Biochemist: The target is aminopyrimidine aminohydrolase: MTRFSEILRDRAATIWEQEHQHPFVVELGDGTLPLEKFQWYMKQDYLFLIDFSRVIALAVAKAETLEDMGWFARLLHETLNTEMSLHVSFCKDFGISEDELLATRLSPTTLAYTDHMLSNAHSGTIAEIAATLLPCSWGYAEIGQTLETRGKPMNQPLYCRWIEMYSSTEFGELAEWLRSFMDRTALGLSDAQRDRLTEIFVTNSKYEYLFWDAAYRMEDWSV

The starting minibinder is: MSSSSGSIKELIKEMEELRDKFKAENPGIKDKKELKDRLREPLREKYPGHLLAIARVLQIDKP

The predicted pose of the binder on its target:
């Protein structure tokens, strides 16, 4: 029997392939990405992680068992405290101060993506929240592993550090737990409910692509 | 409960001390992937639930 998370992945396959082939991702992997684009990305990702953490907090509140609440609480701690702390420290290594991070404005794409995730988290079921979280978590694990396999850019130690985090066994385990949760929570759902989860997963996969694209263009408000 | 604002940094330093002790006690392990694989289990046993901190500590080759 095919895992529901694999069905979701198949439905977004073209979008995920476009992410892997996006110039930002390719140039990060071969070490040619201009530093200013990576710095722009890091600032927006800081703001993204704040709202991503809020989405996980809503998952804690909406999980149906103490065991699942505990897993989402652990994911919240990993994201809000550990990943965020490492991200701030990593930004300092790139010359981005915490004050600079706090002064960063949401780009149009980051705002749209985070508001979309929060809307799904506030109004949706726990399954819909899992579908919202999964393209980011699993997508990063897949990109990290792909770039690691191609060979890390030895001339760009900080890009190697990014790749090593998201290709790590530990990050992969967090992504796999969320996939397994999606598979379990989809059991017993109607076809209409599964179609809704698919729509959410595909839409969030599109926002992952747009996030890479906005970073590559260093998007700002036209108005 | 004590404040947790610095607890992740302290936890990482503790893990780094274990890593550095392991490296000093096993100078024959030259392969960095093998070193990471050998460190993973002890770190996971001592610090359950801290996967991303462990991932950070296992980035042995970064500058």
């Amino acid at each position: 029997m095919t895992r529901f998370s694999e069905i979701l992945r198949d439905r977004a396959a073209t979008i995920w392939e476009q992410e892997h082939q996006h110039p930002f991702v390719v140039e990060l992997g071969d070490g040619t990405l201009p530093l200013e684009k990576f710095q722009w990305y890091m600032k927006q990702d800081y703001l993204f992680l704040i709202d991503f953490s809020r989405v996980i907090a809503l998952a804690v509140a909406k999980a149906e068992t103490l065991e699942d609440m505990g897993w989402f609480a652990r994911l919240l701690h990993e994201t809000l405290n550990t990943e965020m702390s490492l991200h701030v420290s990593f930004c300092k290594d790139f010359g981005i101060s915490e004050d600079e991070l706090l002064a960063t404005r949401l780009s149009p794409t980051t705002l749209a993506y985070t508001d979309h995730m929060l809307s799904n988290a506030h109004s949706g079921t726990i399954a819909e929240i899992a579908a919202t979280l999964l393209p980011c978590s699993w997508g990063y694990a897949e990109i990290g592993q792909t770039l690691e396999t191609r060979g890390k850019p030895m001339n760009q130690p900080l890009y190697c550090r990014w790749i090593e985090m998201y290709s790590s066994t530990e990050f992969g385990e967090l992504a796999e737990w969320l996939r397994s949760f999606m598979d379990r929570t989809a059991l017993g759902l109607s076809d209409a409910q599964r179609d809704r989860l698919t729509e959410i997963f595909v839409t969030n996969s599109k926002y992952e692509y747009l996030f890479w694209d906005a970073a590559y263009r260093m998007e700002d408000w036209s108005v | 409960m004590s404040s947790s604002s610095g607890s992740i940094k302290e936890l990482i330093k503790e893990m780094e001390e274990l890593r550095d002790k392991f490296k000093a006690e096993n100078p024959g392990i030259k392969d960095k992937k093998e070193l990471k694989d050998r460190l993973r289990e002890p770190l996971r046993e001592k610090y359950p639930g801290h996967l991303l901190a462990i991932a950070r500590v296992l980035q042995i080759d970064k500058p």

Structural biologist: Every structure and outcome here is computed, not measured in an assay.

Biochemist: Binder Q59, in a loop, hydrogen-bonds to the backbone of target R161 and rests against E164. Which is predicted to bind more tightly, Q59R or the starting design?

Structural biologist: The starting design, which remains our baseline. The variant has no reliable modelled position on the target, but the longer arginine may be unable to reproduce glutamine's hydrogen bond.

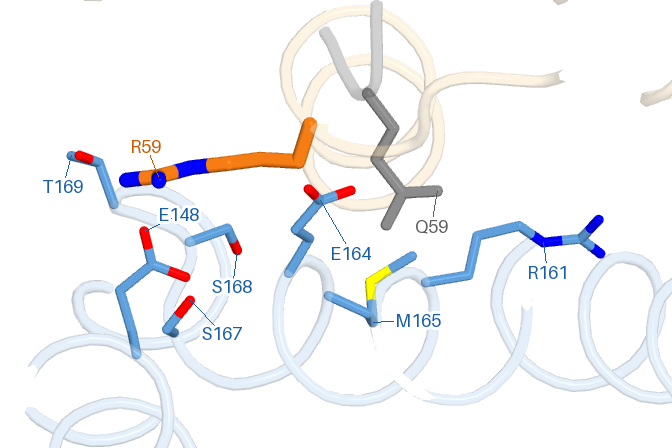
Q59R, with the old side chain gray, the new one orange and target residues, including R161 and E164, blue. Dashes in these pictures mark polar contacts in a single prediction; the text goes by what most predictions agree on, which may be fewer bonds.

Biochemist: Binder A55, in helix 3, sits against target M165 and E170. Is predicted binding lower or higher after A55L?

Structural biologist: Much lower. No dependable arrangement of the complex emerges. Leucine probably needs more room than this spot offers.

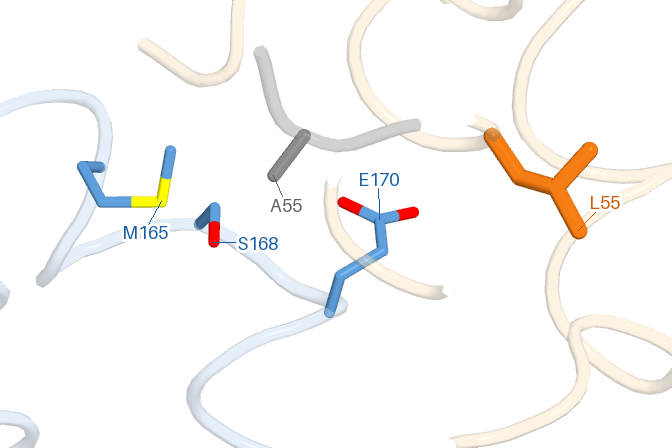
A55L laid onto the earlier design's pose, beside target M165, S168 and E170.

Biochemist: Binder I8, in helix 1, contacts target T82. Tell me whether I8L gains or loses affinity.

Structural biologist: Neither; predicted affinity is about the same, so I8 stays. Leucine only grazes target N81, T82 and S85, suggesting that the exact shape of this hydrophobic contact matters little.

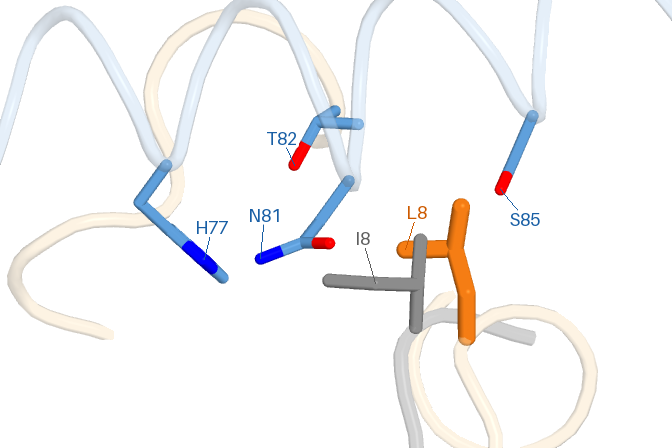
I8L with target H77, N81, T82 and S85.

Biochemist: Binder L52, in helix 3, nestles among target E78, T82, E83, F171 and L174, and its backbone hydrogen-bonds to E78. Does L52Y strengthen or weaken the complex?

Structural biologist: It greatly weakens the predicted complex, and the new contacts are uncertain. A partly hydrophobic pocket that suits leucine likely cannot accommodate tyrosine's larger ring and hydroxyl.

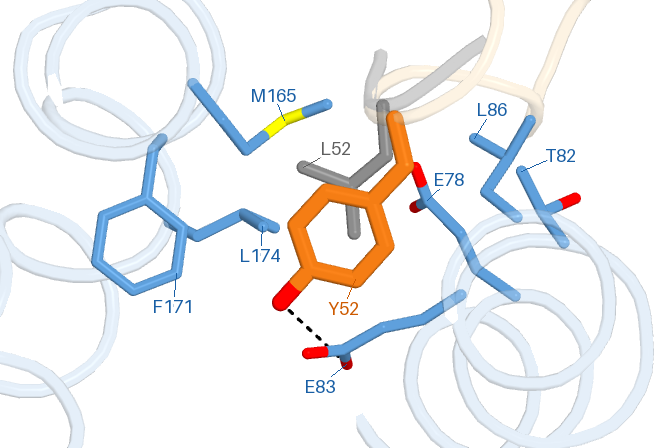
L52Y with target residues including E78, T82, F171 and L174.

Biochemist: Binder I54, also in helix 3, leans on target E170. Relative to the baseline, is I54W a tighter or looser binder?

Structural biologist: Far looser, by prediction. The variant cannot be placed with confidence. Tryptophan's bulk may keep the helix from settling beside E170.

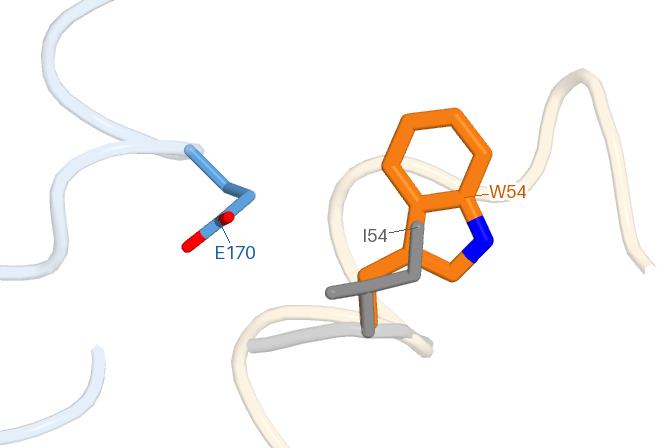
I54W with target E170.

Biochemist: Binder L58, in helix 3, only brushes target E170. Can I order L58Q without worrying about losing binding?

Structural biologist: No, binding is expected to drop. The bound arrangement is uncertain, and that faint original contact doesn't explain the loss. Leucine might help stabilize the binder's own fold.

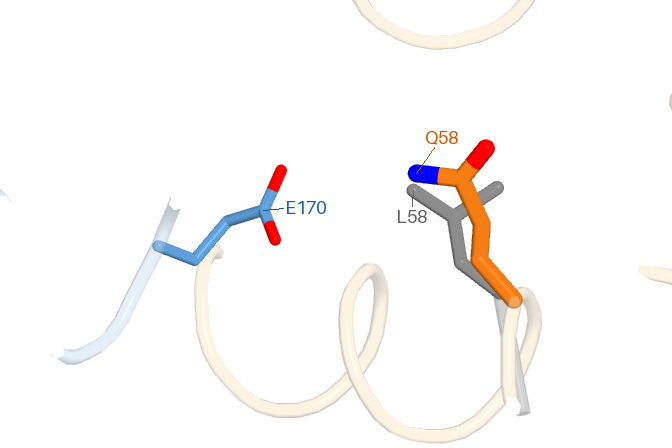
L58Q with target E170.

Biochemist: Back to binder I54, against target E170. Which binds more tightly, the I54V variant or the baseline?

Structural biologist: I54V is predicted to, and it becomes the baseline. Valine scarcely reaches E170, while binder H50 gains a contact with target H77. Trimming the side chain may let the helix seat better, which would also fit the loss with tryptophan.

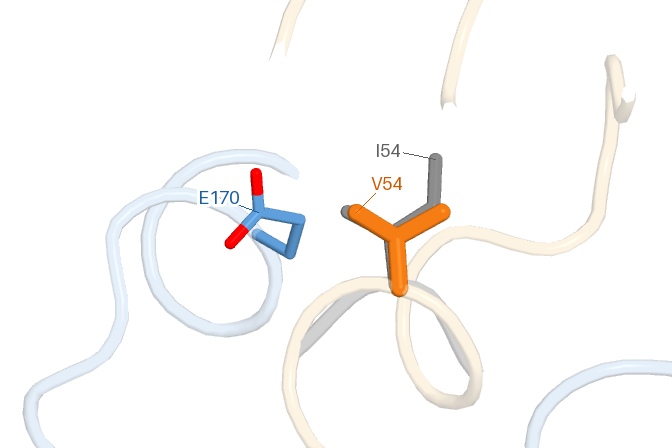
I54V with target E170.

Biochemist: Binder R56, in helix 3, touches target L86 and lies near the positive charge of target R161. Is binding lower or higher after R56H?

Structural biologist: Higher in the prediction, so H56 joins V54 in the baseline. Histidine keeps the L86 contact and, being mostly neutral, probably relieves the repulsion from R161.

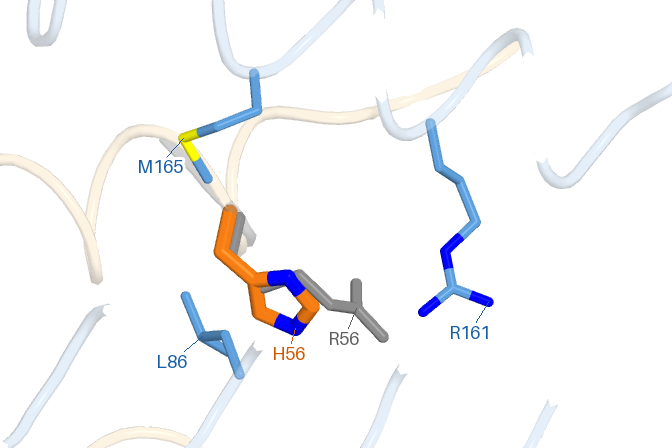
R56H with target L86, R161 and M165.

Biochemist: Binder R44, in helix 2, forms salt bridges with target E170 and E173. Does the R44M variant gain or lose affinity?

Structural biologist: It loses a great deal of predicted affinity, with no trustworthy bound structure. Methionine is long but uncharged, so the likely cause is losing the pairing with those glutamates.

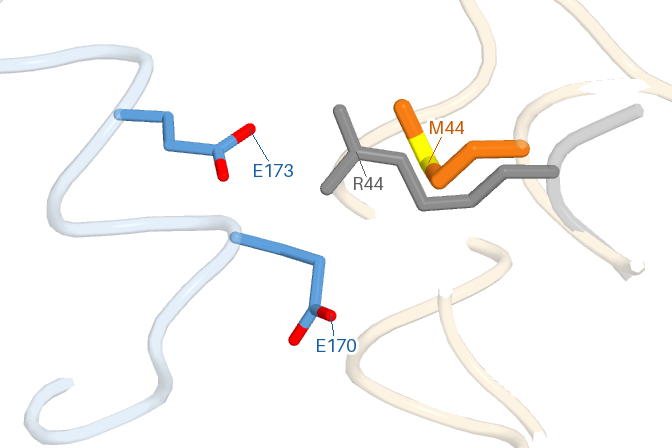
R44M with target E170 and E173.

Biochemist: Binder R40, on the same helix, also forms a salt bridge with target E170. Does R40D strengthen or weaken the complex?

Structural biologist: It weakens the modelled complex severely, leaving its geometry unsettled. The mutation puts a negative charge near an acidic patch, presumably turning attraction into repulsion.

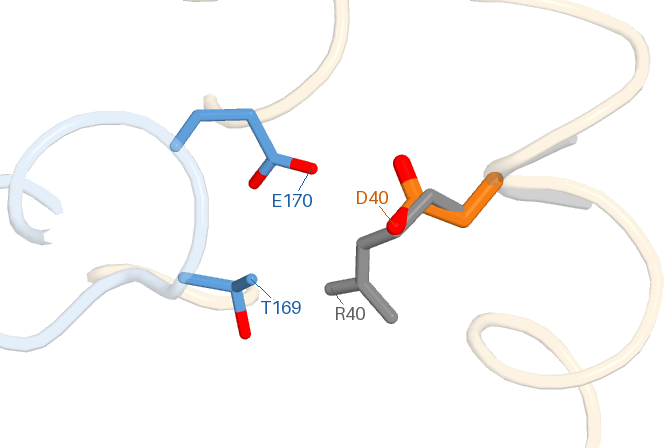
R40D laid onto the earlier design's pose, beside target T169 and E170.

Biochemist: Binder Q59 still bonds to the backbone of target R161 and touches E164. Is Q59A tighter or looser than the baseline?

Structural biologist: Looser, as computed. Alanine keeps the E164 contact but cannot make the hydrogen bond. Binder R44 gains packing against target E170, while binder H50 leaves target H77. Together with Q59R, this suggests that glutamine's reach and amide both suit the site.

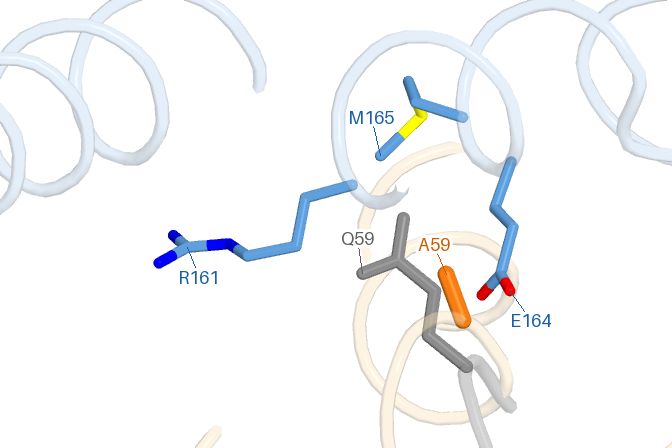
Q59A with target R161, E164 and M165.

Biochemist: Binder L51, in helix 3, lies against target E170 and L174, with a hydrogen bond from its backbone to target E78. Can I order L51K without risking binding?

Structural biologist: No, predicted binding falls sharply, and no clear binding mode remains. Despite the nearby glutamates, this spot seems to need leucine's nonpolar packing more than a positive charge.

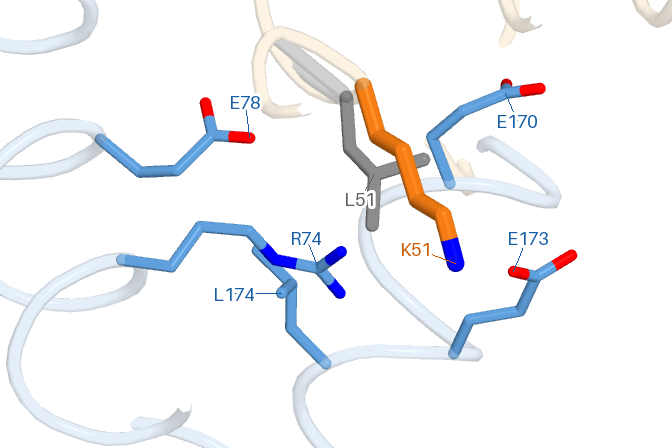
L51K laid onto the earlier design's pose, beside target R74, E78, E170, E173 and L174.

Biochemist: L51F puts an aromatic side chain in place of that same leucine, by target E170 and L174. Which binds more tightly, variant or baseline?

Structural biologist: The baseline, by a wide predicted margin. Phenylalanine's contacts can't be assigned reliably. Hydrophobicity alone appears insufficient, perhaps because a broad, rigid ring fits poorly where leucine sits.

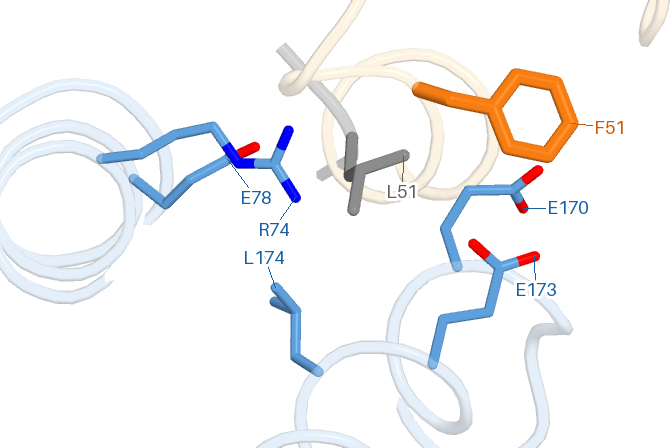
L51F laid onto the earlier design's pose, beside target R74, E78, E170, E173 and L174.

Biochemist: Return to binder A55, against target M165 and E170. Is binding lower or higher with A55S?

Structural biologist: Predicted binding is much lower. Serine hydrogen-bonds to target S168 and still touches E170, but loses M165, and binder H50 loses target H77. The new bond probably doesn't repay the cost of putting a hydroxyl where a methyl group met methionine.

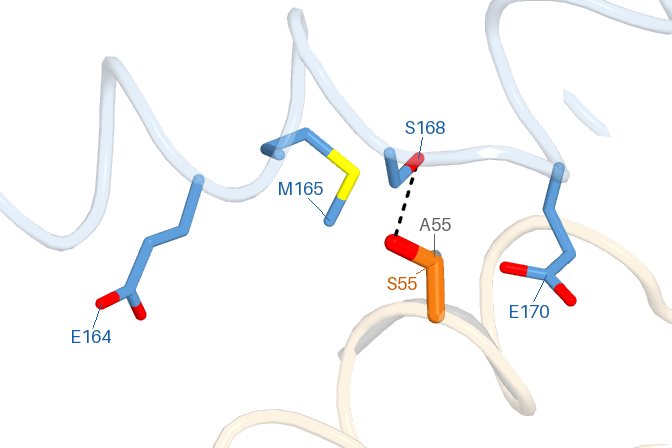
A55S with target E164, M165, S168 and E170.

Biochemist: Binder L51 has its backbone bond to target E78 and its packing against E170 and L174. Tell me whether L51S gains or loses affinity.

Structural biologist: It loses heavily in the prediction. Serine keeps the backbone bond and E170 but loses L174, and neighbouring binder L52 loses target F171 and L174. Binder H50 also parts from target H77, although binder I8 and R40 pick up target N81 and T169, respectively. The two leucines seem to work as one hydrophobic anchor.

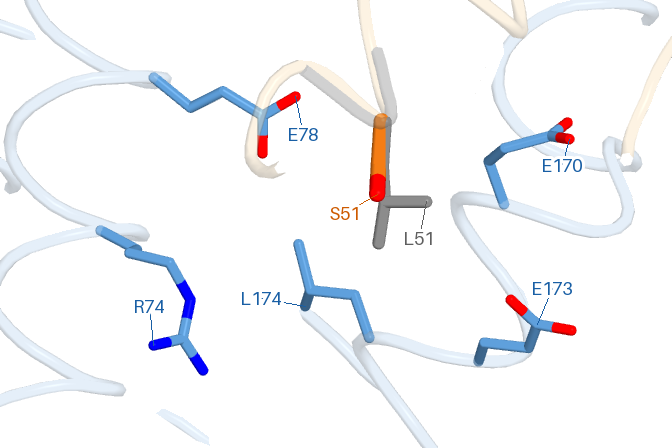
L51S with target R74, E78, E170, E173 and L174.

Biochemist: Binder H50, in the loop before helix 3, rests on target H77. Does H50N strengthen or weaken the complex?

Structural biologist: It strengthens the predicted complex, so N50 enters the baseline. Asparagine hydrogen-bonds to H77, while binder I12 loses a contact with target L86. The compact amide's directed bond plausibly outweighs the lost packing.

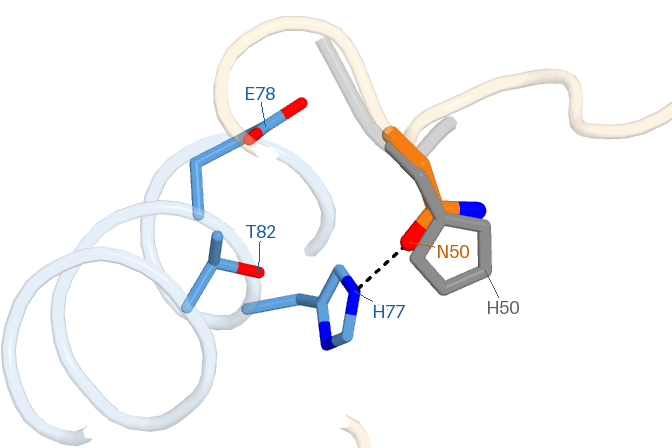
H50N with target H77, E78 and T82.

Biochemist: Binder A55 still meets target M165 and E170. Against this baseline, is A55H tighter or looser?

Structural biologist: Far looser, as modelled. Histidine touches target M165, S168 and E170, and binder I8, N50 and L52 gain contacts with target N81, E78 and E170, respectively. But binder R44 loses its salt bridge to E170, V54 its packing there, and Q59 its bond to the backbone of target R161. The ring probably wedges the surrounding interface out of place.

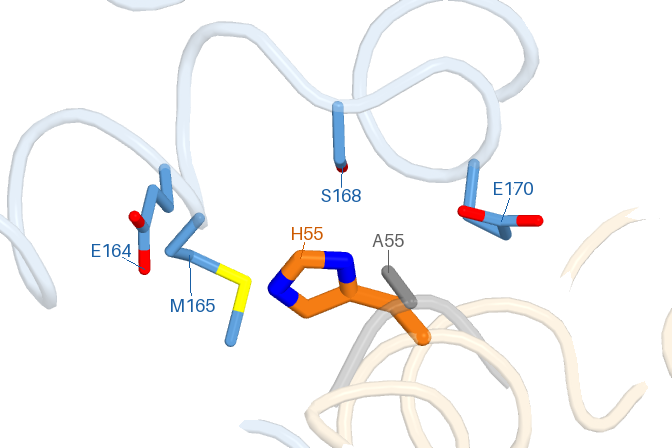
A55H with target E164, M165, S168 and E170.

Biochemist: Which design is best overall?

Structural biologist: The one carrying I54V, R56H and H50N. It is predicted to bind far better than the start, with a confidently modelled interface. Its sequence is: MSSSSGSIKELIKEMEELRDKFKAENPGIKDKKELKDRLREPLREKYPGNLLAVAHVLQIDKP

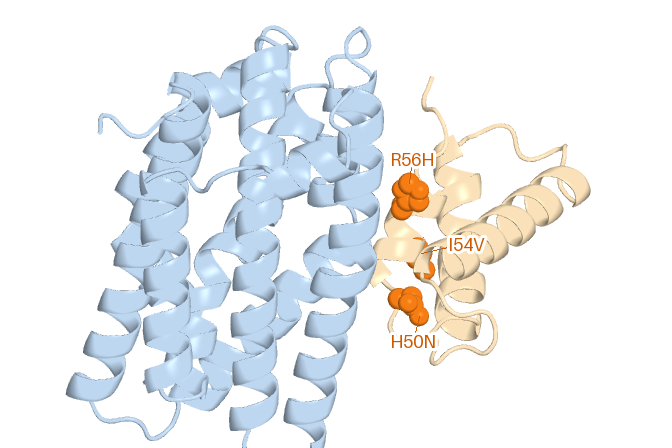
The whole final complex, with the target pale blue, the binder pale orange and the side chains that differ from the start as orange spheres.

Biochemist: What does this target want from a binder?

Structural biologist: The predictions favor a closely fitted helix 3. Binder L51 and L52 offer their backbone to target E78 and their side chains to the hydrophobic patch around target L174, while binder A55 provides a tiny nonpolar surface against target M165. From helix 2, binder R40 and R44 supply positive charge to the acidic patch formed by target E170 and E173.

Around that core, they favor a compact valine at binder position 54 and a mostly neutral histidine at 56, near target R161. Amides suit the flanking loops, with binder N50 bonding to target H77 and binder Q59 to the backbone of target R161. Binder position 8 accepts isoleucine or leucine, and 58 prefers leucine to glutamine for reasons the contacts leave open.

They argue against extra bulk at binder positions 51, 52, 54 and 55, polar replacements at 51 and 55, and removing or reversing the charges on those helix 2 arginines. An added hydrogen bond is not expected to help if it costs the core its fit.